The target was a bacterial N-acetyltransferase domain-containing protein.

Target sequence: MIDDKDIEIRVMVEADRFFFIRWLLDPDVLRWYPMNNLKEIEDASRMWLTYARMGAAYTMLYKGEVAGMTLIYLSPYEKLKHQALFPIIVDEKQRGKGLGTKLMHYMMHEAKHTHGISLLHLEVYEGNPAKRLYERLGFTEYGRHLKFFKEEGGKYRDKILMEISLDGRT

Starting nanobody, numbered sequentially along the chain: QVQLQESGGGLVQAGGSLRLSCKASGIDLSLLRTTWYRQAPGKERELVALIYRTGVIYTVDSVKGRFTISRDNVQNTVYLEMNNLKPEDTAVYYCNAFIIIELEHYWGQGTQVTVSS

Predicted starting complex, target first:
């Protein structure tokens, strides 16, 4: 059960780094992201803040608590400014409530209407349940990097490349 | 019925100041994201500053330090305080209220700001 009035989404602020770092220190979360240790997680958190200064990194609150974050990788190159990658993370304890969908809709709306993005694309590792969310939102797979990611224990996973056009979307 | 009414525009000399007001009826701005946009002749409308329901503010670099957005919940009004105005700030300024969960926008009719040299 989710009440849409309980959701707020705003630009990311410095204090939100605490939640980002805490979430990614969980190995069950970190396995889906390229960072390997605390140093890399902290560096990523600071990079996210640089996009917040451009109005392109967002924090979602659910019932007043930080519950998710996303960002739009805005390109400095004119030829590439129409397109962007994005990462997204939702607090594990808050999953299963549709919060990822709400955050995705907000990010996609801001990408198009605030930042002029017409093509969103993403990278997701094989086996990550987030792929089903992206499919439901209309993203389509356009490629794979085979054996891109080596897990502990020696098993490999593909990196799956997906995209969606924002043209004609409200 | 939802209405947003901008006021406070006008003609001002470069270096001057203006305060724009966006007064709302039929909707509570303390529960919404409110944004000031501007549109100069022949240009696309651009975001200037916004204030989220939480009170968090974002201001674009081109006006940062010169423009300040604020909200008065008692008056149900959002302001844009504009200082050190430049001729390139000349535009029609629009107030926008945004319902995040419904992805719905409400627009005012705009107020003209003209900055002379």
């Amino acid at each position: 059960m989710i009440d849409d009035k309980d959701i707020e989404i705003r630009v990311m602020v410095e204090a939100d780094r605490f939640f980002f770092i805490r979430w990614l220190l969980d190995p069950d979360v970190l396995r889906w992201y390229p960072m390997n240790n605390l140093k890399e997680i902290e560096d990523a958190s600071r990079m996210w803040l640089t996009y917040a200064r451009m109005g392109a990194a967002y924090t979602m609150l659910y019932k007043g608590e930080v519950a998710g974050m996303t960002l739009i990788y805005l390109s400095p190159y004119e030829k590439l400014k129409h397109q962007a990658l994005f990462p997204i993370i939702v607090d594990e304890k808050q999953r299963g409530k549709g919060l990822g969908t709400k955050l995705m809709h907000y990010m996609m709306h801001e990408a198009k209407h605030t930042h002029g993005i017409s093509l969103l694309h993403l990278e997701v590792y094989e086996g990550n349940p987030a792929k089903r969310l992206y499919e439901r939102l209309g993203f389509t797979e356009y490629g794979r990097h085979l054996k891109f990611f080596k897990e502990e224990g020696g098993k490999y996973r593909d990196k799956i490349l997906m995209e969606i056009s924002l043209d004609g979307r409200t | 019925q939802v209405q947003l009414q901008e006021s406070g525009g006008g003609l001002v000399q470069a270096g001057g100041s203006l305060r724009l007001s966006c007064k709302a009826s039929g909707i509570d701005l303390s529960l919404l994201r409110t944004t000031w946009y501007r549109q100069a002749p022949g240009k696309e409308r651009e975001l200037v500053a916004l204030i989220y329901r939480t009170g968090v503010i974002y201001t674009v670099d081109s006006v940062k330090g010169r423009f300040t957005i604020s909200r008065d919940n008692v008056q149900n009004t959002v302001y844009l305080e504009m200082n050190n105005l430049k001729p390139e700030d000349t535009a029609v300024y629009y107030c926008n209220a945004f319902i995040i969960i419904e992805l719905e926008h409400y627009w005012g009719q705009g107020t003209q700001v003209t900055v002379s040299s």

All the structures and binding outcomes here were computed, and none has been measured.

The first round tried Y58E, which in silico sharply lowered affinity for the target. In CDR2, the binder's Tyr58 had rested against the target's Met54 and Gly55 and hydrogen-bonded to the Met54 backbone. With glutamate there, no reliable bound arrangement emerged. A flexible, charged side chain was probably a poor substitute for a broad ring.

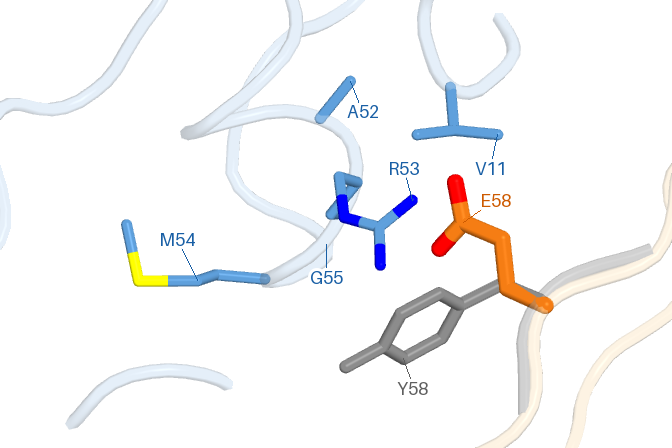
Y58E laid onto the starting pose near the target's Met54 and Gly55, with the old side chain gray, the new one orange and target residues blue. Here and below, any dashes link polar atoms that lie close in one sampled model; only those that persist from model to model count as bonds in the text.

Next came R33K, which seemed, in the model, to hurt binding badly. The binder's Arg33, in CDR1, had reached a target helix to form a hydrogen bond with Tyr106 and a salt bridge with Glu110. The lysine variant could not be placed with confidence. Lysine keeps the charge, so arginine's longer reach and forked, hydrogen-bonding tip may have been what mattered.

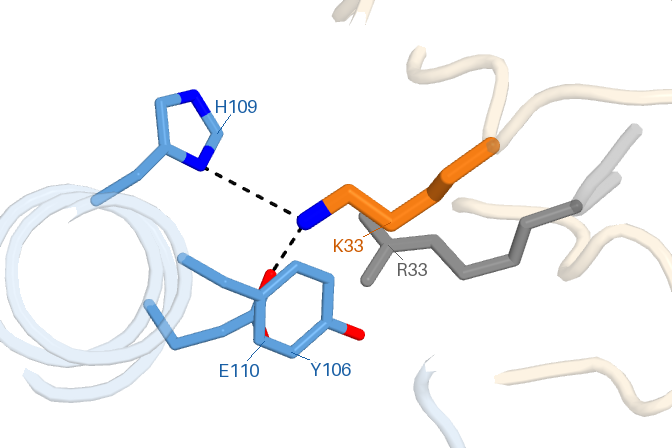
R33K beside the target's Tyr106, His109 and Glu110.

Round three combined R33N+I101H, and the predicted hold on the target was far looser. The pair removed Arg33 along with the CDR3 residue Ile101, which had touched the target's Asp4 and Ile7. Again the pose was uncertain. Short, neutral asparagine cannot form a salt bridge, but the blame could not be divided between the swaps.

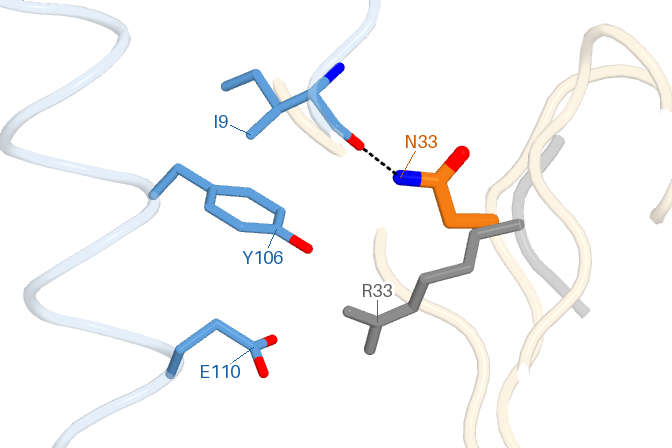
R33N with the target's Ile9, Tyr106 and Glu110.

With Y52D, the nanobody was predicted to bind much more loosely than the incumbent, still the starting design. Its Tyr52, in CDR2, had lain along Ile9, Arg10 and Val11 of a target strand, hydrogen-bonding to the Val11 backbone. The variant had no convincing pose, plausibly because aspartate covered little of that stretch and brought charge to hydrophobic neighbors.

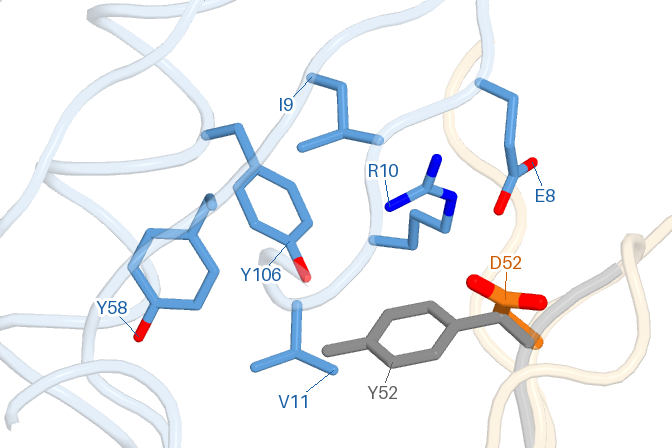
Y52D laid onto the starting pose near the target's Ile9, Arg10, Val11 and Tyr106.

Introduced into CDR2, T54G improved the computed affinity and became the incumbent. Threonine had leaned on the target's Glu8 and Arg10, whereas glycine hydrogen-bonded to Glu8 through its backbone. The neighboring binder residue, Arg53, lost its salt bridge to Glu8. Glycine's small size and flexibility may have let the loop settle against the strand well enough to repay that loss.

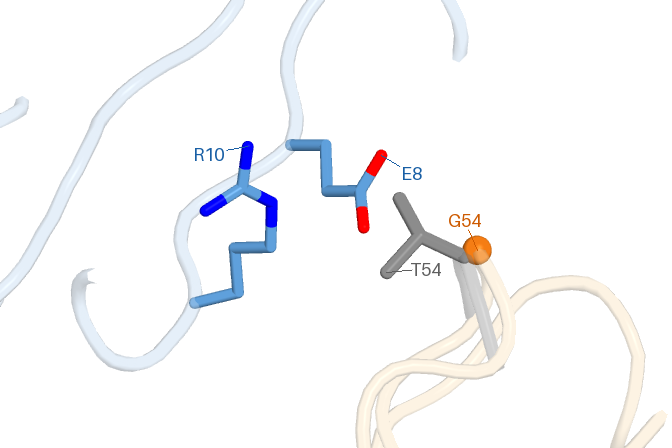
T54G next to the target's Glu8 and Arg10.

In round six, the calculations said F98L should raise affinity. The binder's Phe98, in CDR3, had pressed against the target's Tyr106 and His109, while leucine only grazed Tyr106. Other residues gained, however. The binder's Tyr52 formed a hydrogen bond to Tyr106, and its Leu103 picked up the target's His105 and Tyr106. Removing the ring apparently made room for a better fit around the helix, and Leu98 was carried forward.

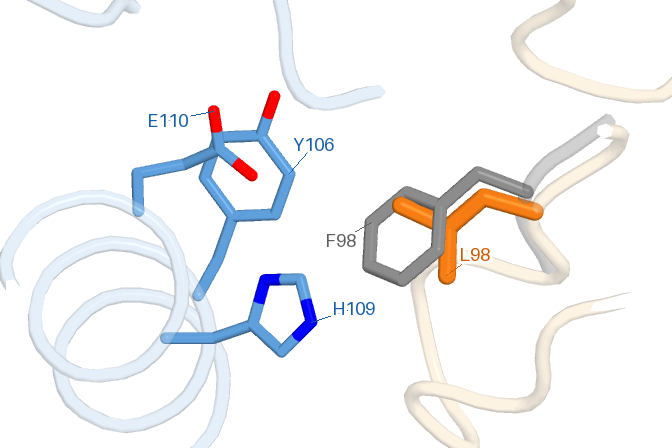
F98L facing the target's Tyr106, His109 and Glu110.

The CDR3 pair I99R+I101V seemed to help modelled binding, and both swaps joined the incumbent. Ile99 had just brushed the target's Asp4, and arginine found no lasting partner. Ile101 had by then been touching the target's Asp4 and Lys102; valine kept both and added Ile7. Meanwhile, the binder's Arg53 stopped leaning on the target's Lys5. These small shifts did not clearly explain the gain, or show which swap supplied it.

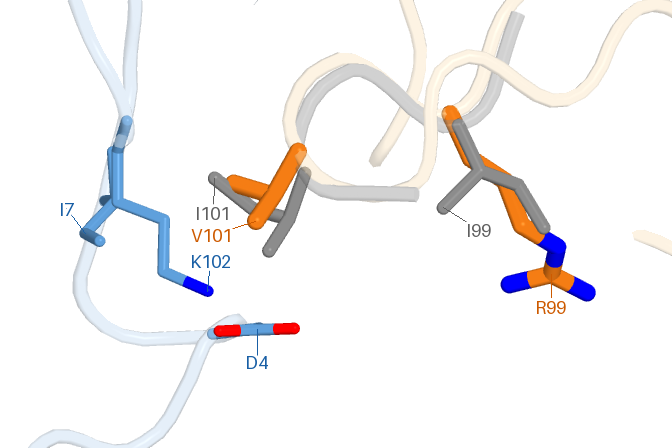
I99R+I101V near the target's Asp4, Ile7 and Lys102.

The swap in round eight was G54D, and the predicted grip loosened. Aspartate formed a salt bridge with the target's Arg10, and the binder's Arg53 recovered its bridge to Glu8. But glycine's backbone hydrogen bond disappeared, and the new negative charge sat close to that same acidic Glu8. Repulsion and a stiffer backbone may have outweighed both salt bridges. Gly54 stayed.

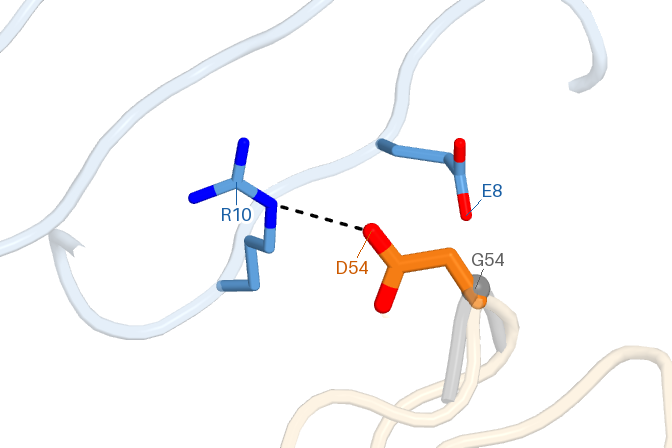
G54D with the target's Glu8 and Arg10.

As for I100K+V101I, the model had it binding far more loosely than the incumbent. In CDR3, Ile100 had nestled against the target's Ile9 and Tyr106, and Val101 against Asp4, Ile7 and Lys102. No trustworthy pose remained. Putting lysine's charge on a hydrophobic patch was the likelier cause, though this round alone could not separate the two swaps.

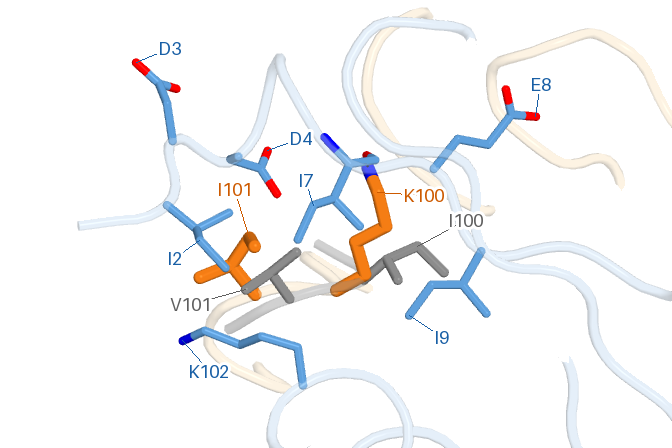
I100K+V101I near the target's Asp4, Ile7, Ile9 and Lys102.

Round ten introduced Y58V, and predicted affinity was compromised. Valine touched the target's Val11 but gave up tyrosine's contacts with Met54 and Gly55, including the hydrogen bond. Being hydrophobic was apparently not enough for a side chain too short to reach them.

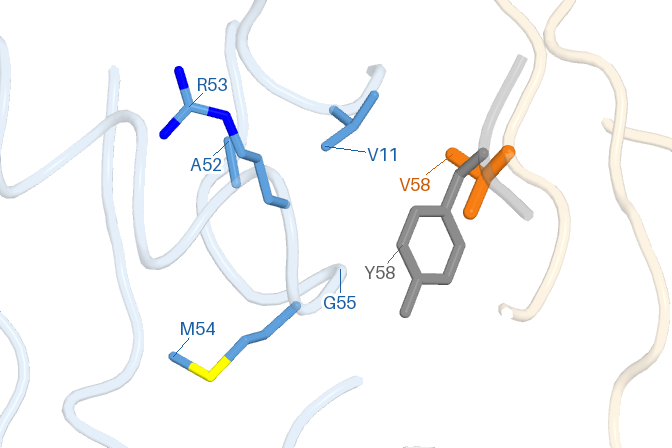
Y58V among the target's Val11, Met54 and Gly55.

In silico, Y52W cut affinity steeply. Tryptophan still covered the target's Ile9, Arg10 and Val11 and hydrogen-bonded to Tyr106, but the bond to the strand backbone moved from Val11 to Ile9. The binder's Arg53 even gained contacts with the target's Asp4 and Lys5, and its Arg99 formed a salt bridge with Asp4. The contacts did not account for so large a drop, although the bulkier ring may have nudged the binder out of its preferred position.

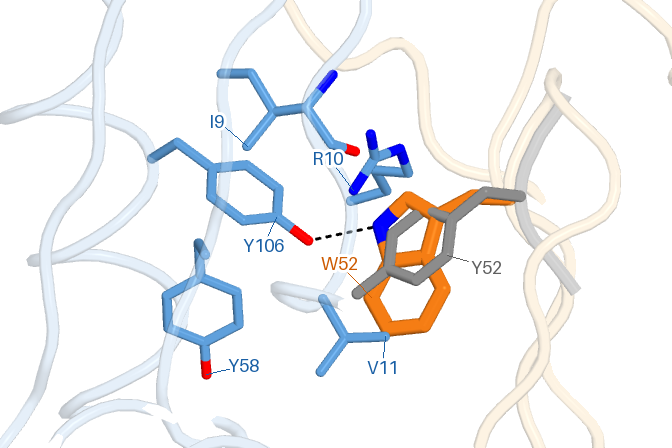
Y52W alongside the target's Ile9, Arg10, Val11 and Tyr106.

Tried alone, V101I seemed to make little difference to predicted binding, and the incumbent kept its valine. Isoleucine met the same target residues: Asp4, Ile7 and Lys102. That pointed to Lys100 as the trouble in round nine. It also hinted that Arg99 had contributed in round seven, despite lacking a steady contact.

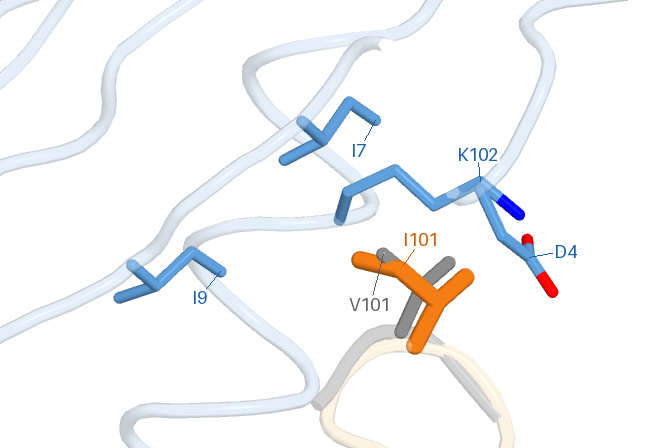
V101I with the target's Asp4, Ile7, Ile9 and Lys102.

Round thirteen repeated Y58E, now on the incumbent, and the computed hold was again far looser. This time there was a pose to inspect. Like valine, glutamate touched the target's Val11 and lost Met54 and Gly55, while the binder's Arg53 gained a contact with the target's Lys5. Glutamate fared worse than valine, perhaps because it also placed a charge on a nonpolar surface.

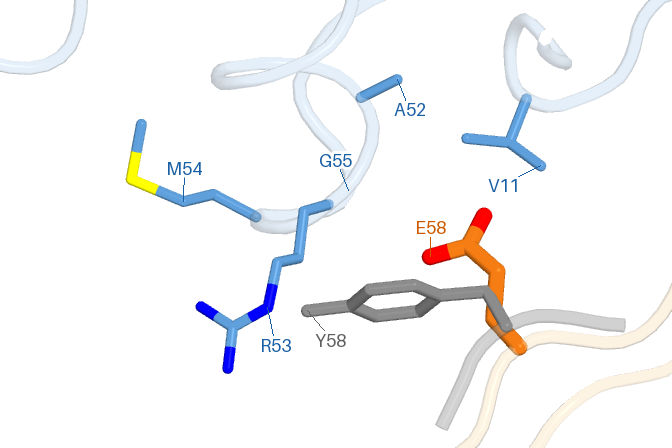
Y58E near the target's Val11, Met54 and Gly55.

With Y58F, the nanobody was expected to bind about as well as the incumbent, which stayed unchanged. Phenylalanine lacked the hydroxyl that had bonded to the target's Met54 backbone, yet still lay against Met54 and Gly55. Set beside valine and glutamate, this suggested that the ring did most of the work.

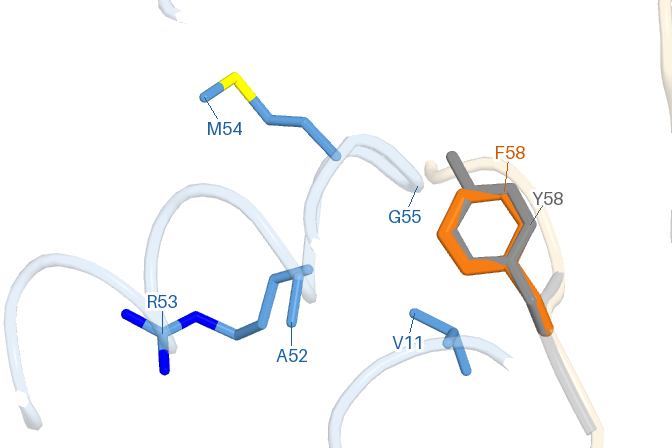
Y58F beside the target's Val11, Met54 and Gly55.

Introduced into CDR3, L103V greatly weakened predicted affinity. Leucine had spanned His105, Tyr106 and His109 on the target helix, while valine reached only His109. Shortening the side chain by one carbon undid the packing that had appeared with F98L, which probably explained the cost.

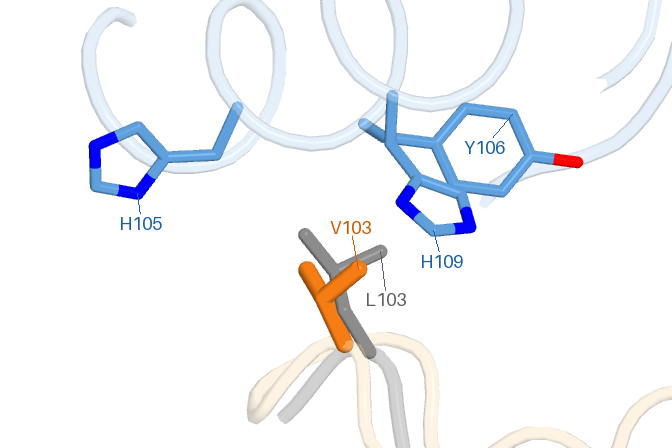
L103V facing the target's His105, Tyr106 and His109.

The best design overall was the round-seven incumbent, carrying T54G+F98L+I99R+I101V. Its interface was modelled with confidence, and it was predicted to bind far better than the starting nanobody.

Final sequence: QVQLQESGGGLVQAGGSLRLSCKASGIDLSLLRTTWYRQAPGKERELVALIYRGGVIYTVDSVKGRFTISRDNVQNTVYLEMNNLKPEDTAVYYCNALRIVELEHYWGQGTQVTVSS

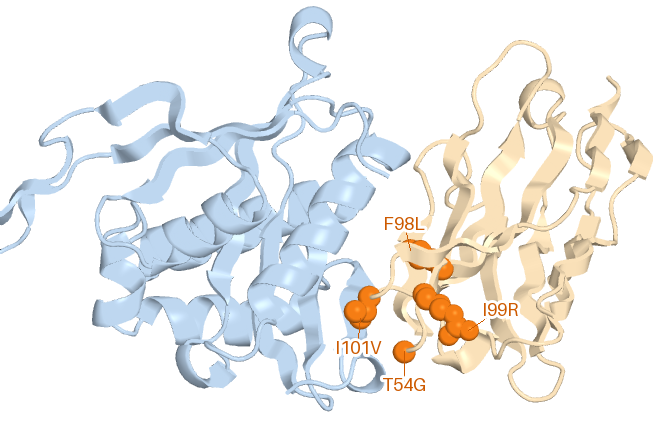
The whole final complex, with the target pale blue, the binder pale orange and the side chains that differ from the start shown as orange spheres.

The predictions favored a binder that held both the target's strand from Glu8 to Val11 and its helix from Lys102 to Glu110. On the strand side, they preferred tyrosine at binder position 52 and glycine at 54, with an aromatic ring at 58 to cover the target's nearby Met54 and Gly55. Against the helix, they favored arginine at binder position 33 for the target's Tyr106 and Glu110, leucine over phenylalanine at 98, and leucine's full reach at 103. Binder position 100 appeared to need a hydrophobic side chain for the target's Ile9 and Tyr106, while 101 accepted valine or isoleucine. Arginine at 99 was kept, though its role remained unclear.

The same predictions argued against acidic residues at binder positions 52, 54 and 58, lysine at 33 and probably 100, tryptophan at 52, and valine at 58 or 103. On this surface, a close fit seemed to count for more than extra salt bridges.